The target is effector-associated constant component EACC1 from Streptomycetaceae, possibly a single domain of it.

Target sequence: MELEVQVHGGGDRGSDLRSLHAWLGADPAVRRSAAVSFVEGSAEPGSMGGLLEAVQLVTENGWSAASFVMTVVTWRQTRSRPPRVTVRRGDVEVTLLEGTDTEVRQVLEMLAQQPGSVEDGE

Starting nanobody (both chains are numbered sequentially): QVQLVESGGGLVQAGGSLKVSCAASGRTISDYNMAWFRQAPGKEREFVSGILFDTALVYADSVKGRFTISRDNTKNTVSLQMDSLKPEDTAVYYCAAIPRTEPIRLSPDNFDYWGQGTQVTVSS

Predicted starting complex, target first:
């Protein structure tokens, strides 16, 4: 499963994304079960690279949606200007507006559920 | 309990626009997580869009950027603005609801209350 996380309306987008990437990479459950990388925008010819646009996770067996969600929610709480978060899983995109941490957790857990749980259901 | 009635379906040419609406009665929609599903002939009912907890707008990737979900608490309605319509958008569109106190999943089995559906047909 592939997840892509974007941020908007917080502090500097690049700084927020670097911070989020570090938080995800530091969580043992996420680190053991997902590859976490940056997504850069299209680089212009002669550019050293594009601006950071997102953090991507490629999940493996043993993936914990709850650990991912806990990390994102907790990370947002540390921001002096918490950004809006968009999470995309190939077939579905969720844009988080404002809400309680509980509501945000429920939405993100719904989205981050690994396709293997659907496979087990049929 | 809550009753849901869809309206606004019809025939539209590819590239056109259409707005479907879901009117709720018996209960206020602010107590529910609301979603649109659709079912094309010979296919399973599939998730289209949802408004969850007033905290999230959710779209299926196939409609992202073309469809916009909105809620009007004063009129007790949920609407789906459908732009840049394609023939593959042809389906019966269903409004669905589940109480905000229940766990949420984007499958038809998760939703307790359904409208009768409104037909949307997109010709090429």
């Amino acid at each position: 499963m592939e997840l892509e996380v974007q941020v908007h309306g917080g502090g500097d987008r690049g700084s927020d994304l670097r911070s989020l990437h570090a938080w995800l990479g530091a969580d043992p459950a996420v680190r053991r079960s997902a590859a976490v990388s940056f997504v850069e925008g299209s680089a212009e010819p002669g550019s050293m690279g594009g601006l950071l646009e997102a953090v991507q996770l490629v999940t493996e067996n043993g993936w914990s949606a709850a650990s991912f969600v806990m990390t994102v929610v907790t990370w947002r709480q540390t921001r002096s200007r918490p950004p809006r978060v968009t999470v995309r899983r190939g077939d579905v995109e969720v844009t988080l507006l404002e809400g309680t941490d509980t509501e945000v957790r429920q939405v993100l857990e719904m989205l981050a559920q690994q396709p293997g749980s659907v496979e087990d259901g049929e | 309990q809550v009753q849901l009635v869809e309206s606004g379906g019809g025939l539209v040419q590819a590239g056109g626009s259409l707005k479907v609406s879901c009117a709720a009665s018996g209960r206020t929609i602010s107590d529910y997580n609301m979603a649109w599903f659709r079912q094309a002939p010979g296919k399973e009912r599939e998730f289209v869009s949802g408004i969850l907890f007033d905290t999230a707008l959710v779209y299926a990737d196939s409609v992202k950027g073309r469809f916009t979900i909105s809620r009007d608490n004063t009129k007790n309605t949920v609407s789906l603005q459908m732009d840049s319509l394609k023939p593959e958008d042809t389906a019966v569109y269903y409004c669905a609801a589940i109480p905000r106190t229940e766990p949420i999943r984007l499958s038809p089995d998760n939703f307790d209350y359904w409208g009768q559906g409104t037909q949307v047909t997109v010709s090429s």

All structures and binding effects here are computed rather than measured, and may be mistaken.

## Variant 1

What does p.Tyr59Ile, in CDR2, do to the starting design?

Prediction: Computed binding goes up, and this variant becomes the running best. Both residues make a backbone hydrogen bond with Glu93, in a target strand, and isoleucine also packs against it. Its beta-branched side chain favors an extended backbone, which may steady the pairing.

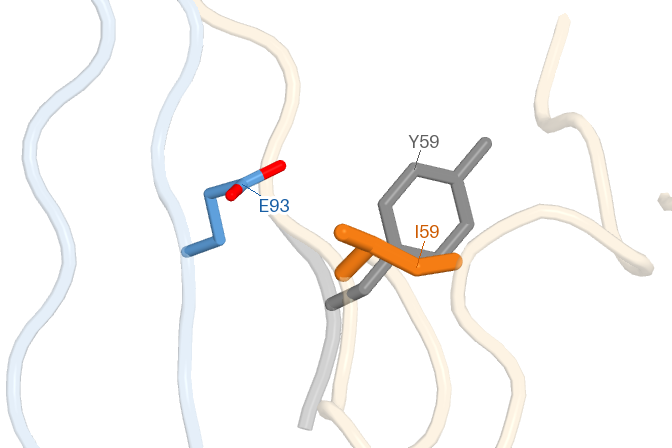
Position 59 in p.Tyr59Ile beside target Glu93, with the old side chain gray, the new one orange and the target blue. In every panel, a dashed line is a polar contact in that particular model; the description keeps to bonds found in a majority of the models.

## Variant 2

How does the CDR3 replacement p.Arg105Phe fare?

Prediction: It is predicted to be very damaging. Arginine only grazes target Met110 and Val118, whereas phenylalanine rests against target Gln113. These contacts do not explain the loss, though a largely exposed position may suit a charged side chain better than a hydrophobic ring.

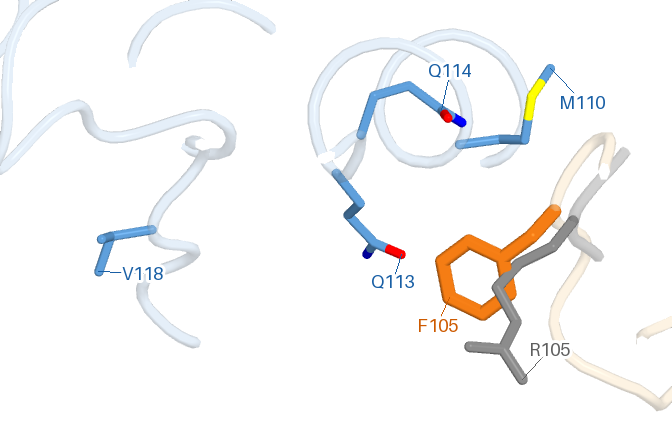
The p.Arg105Phe site with target Met110, Gln113, Gln114 and Val118.

## Variant 3

What follows from p.Ile59Tyr/p.Glu102Ser/p.Ile104Leu, spanning CDR2 and CDR3?

Prediction: Predicted binding is greatly reduced. Tyr59 keeps the backbone bond to target Glu93 but loses the packing. Binder position 102 has no stable contact either way, and Leu104 meets target Met110 as isoleucine did. Binder Thr55 even gains a hydrogen bond to target Glu103. Undoing the earlier gain probably contributes, but the three effects cannot be separated.

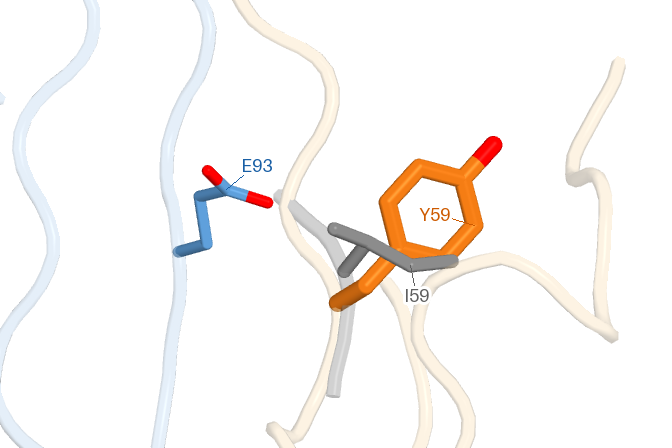
The p.Ile59Tyr replacement beside target Glu93.

## Variant 4

Does p.Leu57Asn, in CDR2, change predicted binding?

Prediction: Yes, it is reduced. The backbone hydrogen bond to target Thr95 survives, but asparagine loses leucine's packing against target Leu97. A polar amide is probably a poor partner for that hydrophobic side chain.

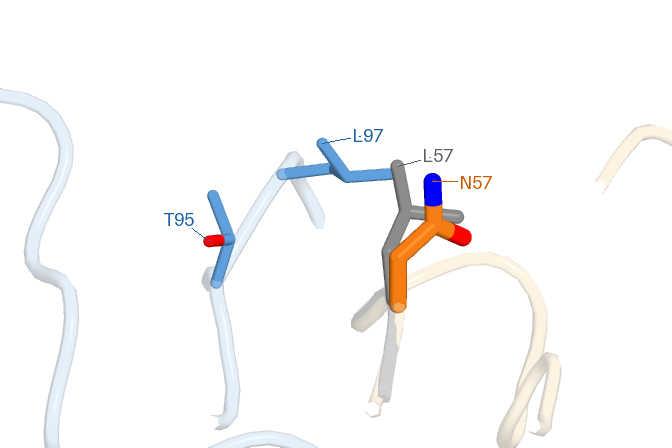
The p.Leu57Asn site with target Thr95 and Leu97.

## Variant 5

What happens when CDR2 takes p.Phe53Arg/p.Thr55Asn/p.Leu57His?

Prediction: The variant is far less likely to bind, by the model, and cannot be placed reliably on the target. In the running best, Phe53 lies against target Glu103, Gln106 and Val107, Thr55 touches target Glu103, and Leu57 meets target Leu97. Making all three more polar may remove too much packing, though no single replacement can be blamed.

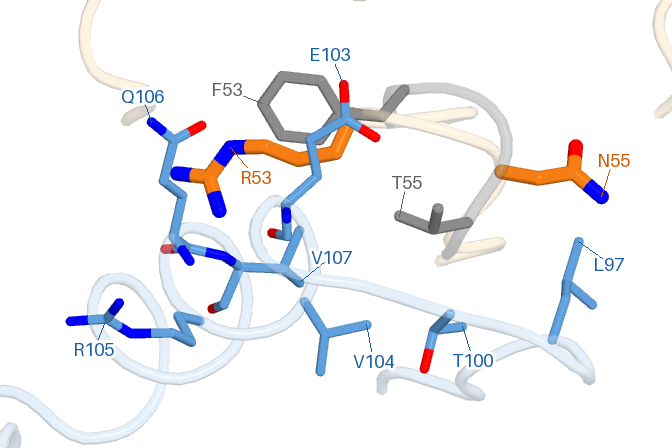
The p.Phe53Arg and p.Thr55Asn replacements, overlaid on the earlier pose near target Leu97, Glu103, Gln106 and Val107.

## Variant 6

What is the effect of p.Phe53Asn alone?

Prediction: Computed binding goes down. The phenylalanine ring covers Glu103, Gln106 and Val107 on the target helix, while asparagine makes no lasting contact, presumably being too small and polar. A new contact between binder Leu106 and target Gln114 does not compensate.

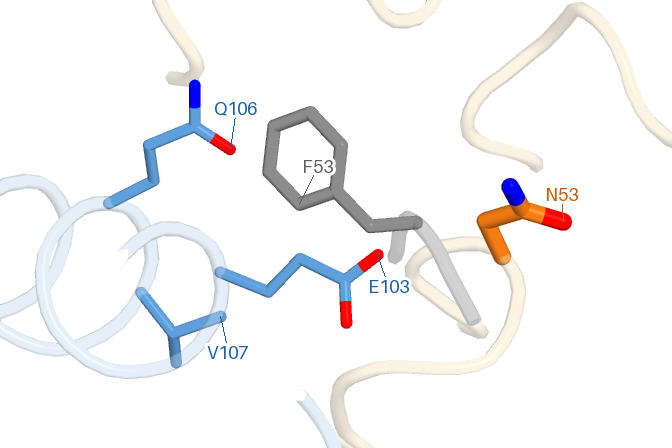
The p.Phe53Asn site with target Glu103, Gln106 and Val107.

## Variant 7

How does p.Leu106Gly, in CDR3, compare with the running best?

Prediction: Predicted binding is sharply reduced, and the model finds no dependable arrangement of the complex. Leucine sits against target Val92 and Met110. Glycine has no side chain to offer this hydrophobic patch and may also loosen the loop.

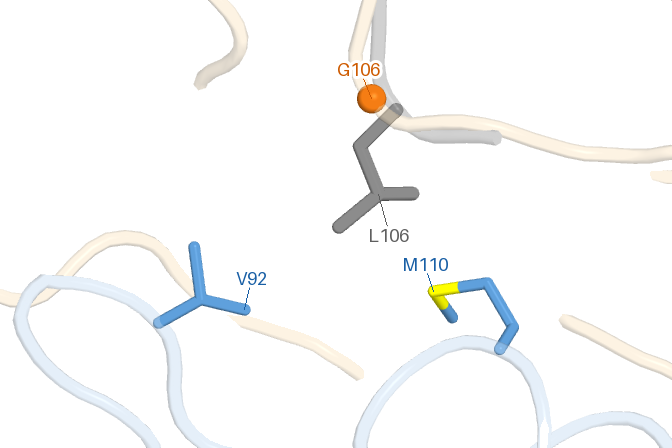
The p.Leu106Gly replacement, overlaid on the earlier pose beside target Val92 and Met110.

## Variant 8

What comes of p.Val58Leu in CDR2?

Prediction: The replacement is predicted to be tolerated, with no clear gain, so valine stays. Both side chains pack against target Val94, suggesting that either aliphatic shape serves.

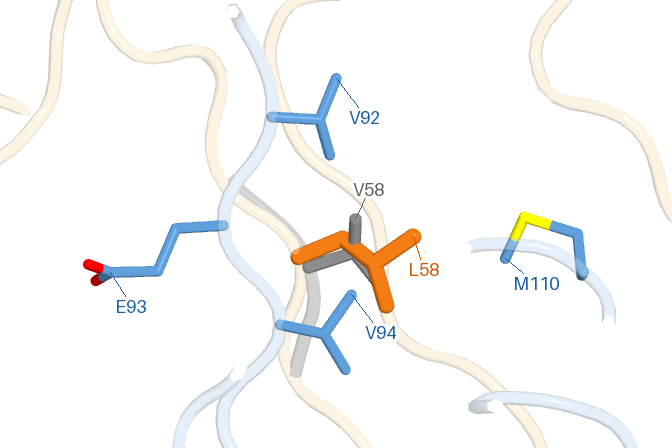
The p.Val58Leu site with target Val92, Glu93, Val94 and Met110.

## Variant 9

What is the outcome of p.Phe53Tyr/p.Ile59Gly/p.Arg100Lys, across CDR2 and CDR3?

Prediction: Computed binding goes down steeply, leaving no trustworthy pose. The original residues supply Phe53's packing on the target helix, Ile59's pairing with target Glu93 and Arg100's salt bridge to target Glu103. Tyrosine and lysine are conservative choices, so flexible glycine in the paired strand is a plausible but unproven cause.

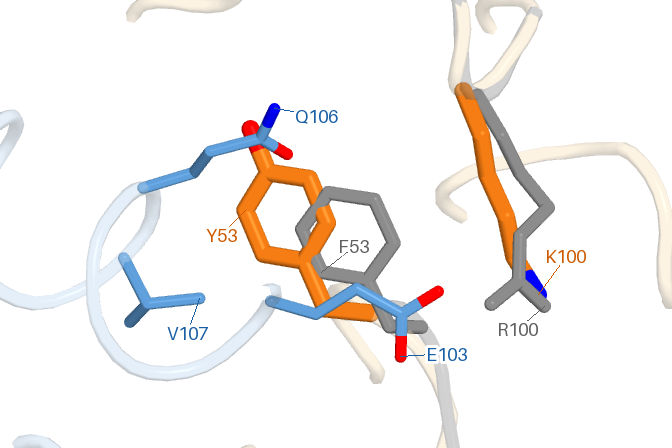
The p.Phe53Tyr and p.Arg100Lys replacements, overlaid on the earlier pose near target Glu103, Gln106 and Val107.

## Variant 10

How does CDR2 respond to p.Thr55Leu?

Prediction: The model rates this variant much less likely to bind. Leucine keeps threonine's backbone bond to target Leu97 and its contact with Glu103, and adds packing on target Glu98 and Gly99. More contact need not help: this acidic spot may suit a small polar side chain better.

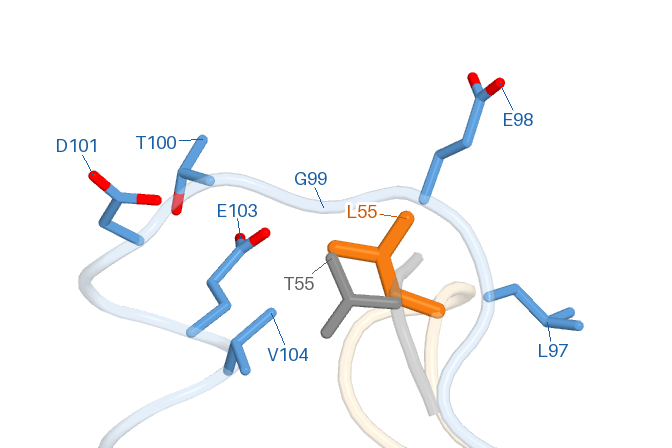
The p.Thr55Leu site with target Leu97, Glu98, Gly99 and Glu103.

## Variant 11

And p.Thr55Arg, at the same position?

Prediction: It is predicted to be severely damaging, and the binder's placement becomes uncertain. Arginine might seem a match for target Glu98 and Glu103. Its bulk, however, may not fit where threonine tucks against Glu103 and bonds to the target's Leu97 backbone.

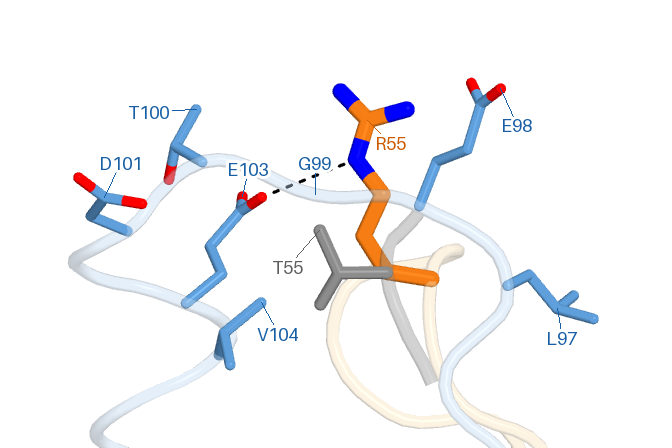
The p.Thr55Arg site with target Leu97, Glu98, Asp101 and Glu103.

## Variant 12

What does p.Phe53Pro do in CDR2?

Prediction: Predicted binding is heavily reduced. The ring's contacts with target Glu103, Gln106 and Val107 vanish, and proline forms no persistent ones. Its constrained backbone may also distort the loop.

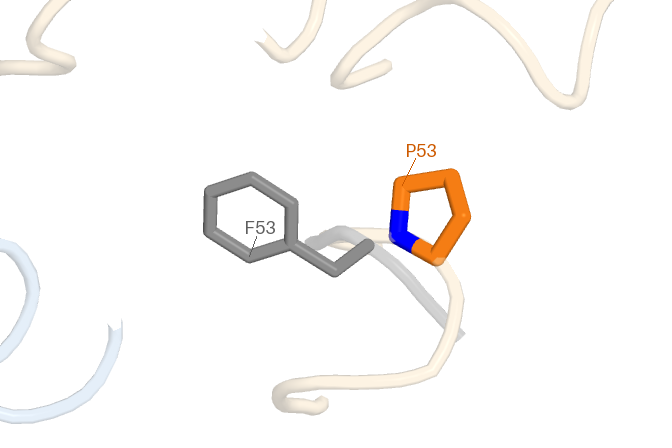
The p.Phe53Pro site, with the old binder overlaid on the new pose and no target residue near enough to draw.

## Variant 13

What about p.Ile104Pro, in CDR3?

Prediction: This replacement is predicted to be advantageous and joins the running best. Proline retains isoleucine's contact with target Met110 and adds one with target Gln106. Its compact ring may fit the helix surface better while stiffening the loop.

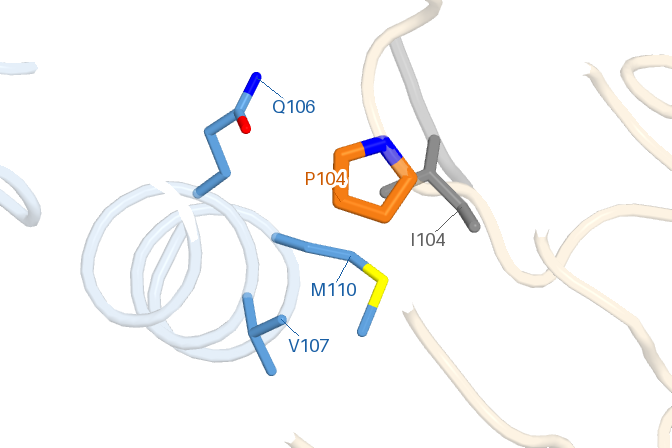
The p.Ile104Pro site with target Gln106, Val107 and Met110.

## Variant 14

How does p.Asn33Ser/p.Leu52Ile/p.Phe53Trp, in CDR1 and CDR2, perform?

Prediction: Predicted binding is improved, and all three replacements are carried forward. Binder position 33 has no consistent contact before or after, and Ile52 meets target Val107 and Met110 as leucine did. Trp53 keeps target Glu103 and Gln106 but leaves Val107, which binder Thr55 picks up while losing target Gly99. The loop may sit better on the helix, but no one replacement can take the credit.

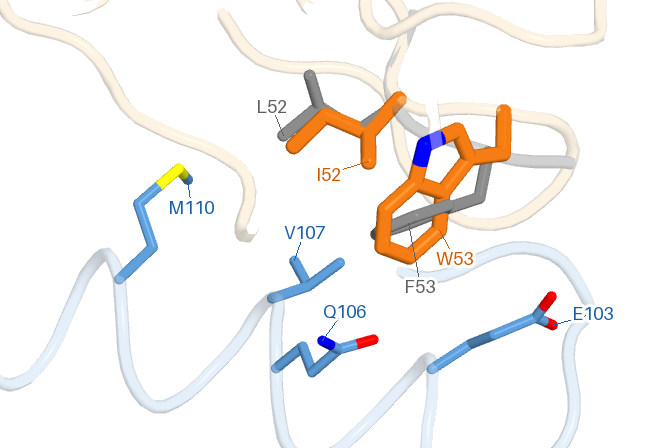
The p.Phe53Trp and p.Leu52Ile replacements with target Glu103, Gln106, Val107 and Met110.

## Variant 15

What does p.Arg105Phe do in this updated background?

Prediction: Computed binding again goes down sharply. Arginine only brushes target Met110, Gln113 and Glu119. Phenylalanine packs on Met110, but neighboring binder Pro104 loses target Gln106, hinting that the ring disturbs the loop.

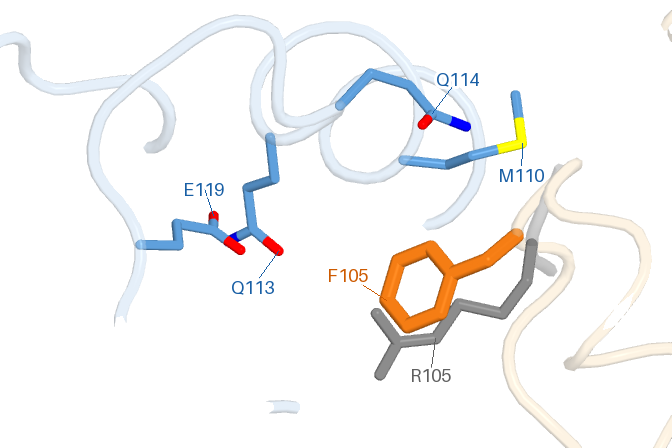
The p.Arg105Phe site with target Met110, Gln113, Gln114 and Glu119.

## Variant 16

Does p.Leu106Val, in CDR3, make a difference?

Prediction: Predicted binding is essentially unchanged, and leucine stays. Valine keeps target Met110 but no longer reaches Val92, and binder Asp61 loses its salt bridge to target Arg88. Set beside the glycine result, this suggests that a hydrophobic side chain against Met110 matters most here.

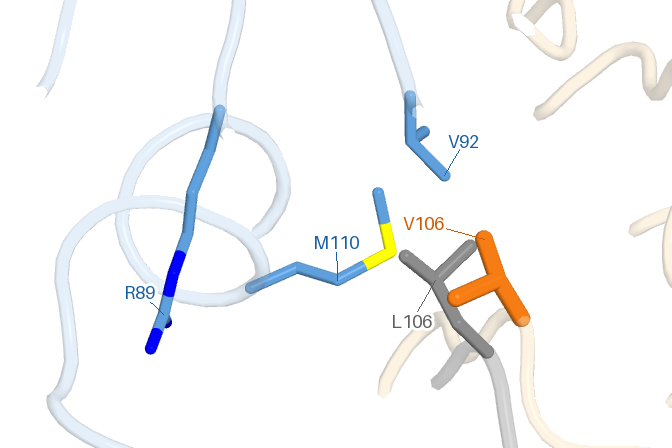
The p.Leu106Val site with target Arg89, Val92 and Met110.

## Variant 17

How does p.Thr55Leu fare in the current running best?

Prediction: It is once more predicted to be very damaging. Leucine preserves the backbone bond to target Leu97 and the packing on Glu103, Val104 and Val107. It loses threonine's packing on target Glu98 and the hydrogen bond to that residue's backbone, while binder Trp53 loses target Gln106. Threonine's small size and hydroxyl both appear useful.

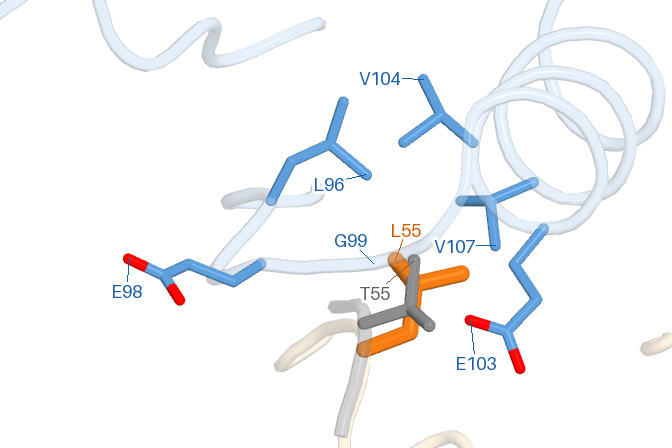
The p.Thr55Leu site with target Glu98, Glu103, Val104 and Val107.

## Variant 18

What results from p.Ile59Val in CDR2?

Prediction: Computed binding holds about level, and isoleucine is retained. In this background, both residues contribute only the backbone bond to target Glu93. That suggests their shared beta-branching matters more than side-chain packing.

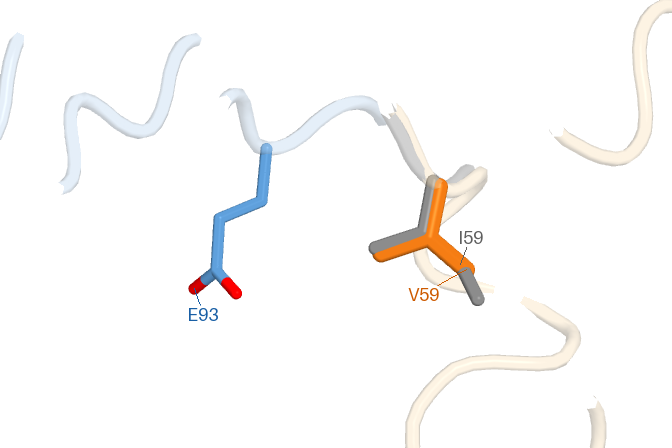
The p.Ile59Val site beside target Glu93.

## The best design

Variant 14 is the overall best, carrying p.Asn33Ser/p.Leu52Ile/p.Phe53Trp/p.Tyr59Ile/p.Ile104Pro. Its predicted binding is greatly improved over the start, and its interface is modelled with confidence.

Final sequence: QVQLVESGGGLVQAGGSLKVSCAASGRTISDYSMAWFRQAPGKEREFVSGIIWDTALVIADSVKGRFTISRDNTKNTVSLQMDSLKPEDTAVYYCAAIPRTEPPRLSPDNFDYWGQGTQVTVSS

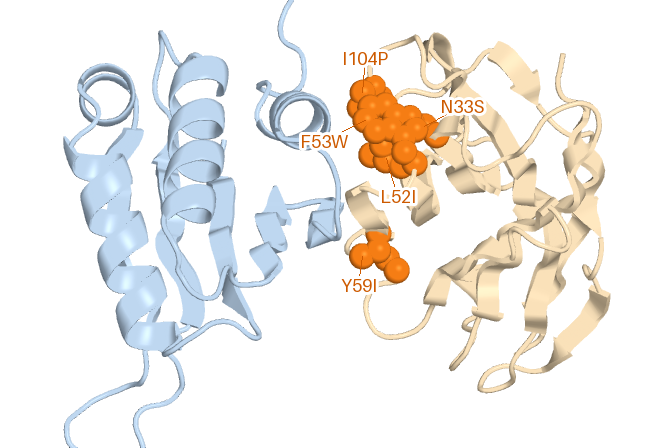
The final complex, with the target pale blue, the binder pale orange and the side chains that differ from the start as orange spheres.

## What this target wants

The predictions favor a CDR2 that pairs with the edge of the target's strand, with binder positions 54, 55, 57 and 59 making backbone bonds to target Glu98, Leu97, Thr95 and Glu93. Along this stretch, they favor threonine at 55, leucine at 57, valine or leucine at 58, and beta-branched isoleucine or valine at 59.

Against the target helix, the favored binder has a large aromatic at 53, an aliphatic residue at 52, proline at 104 and leucine or valine at 106, with the last three gathered around target Met110. Binder Asp61, Lys64 and Arg100 form salt bridges to target Arg88, Glu93 and Glu103, respectively, though none is tested alone.

The predictions argue against leucine or arginine at binder position 55, asparagine or proline at 53, asparagine at 57, glycine at 106, and phenylalanine in place of Arg105, even where a replacement adds contacts.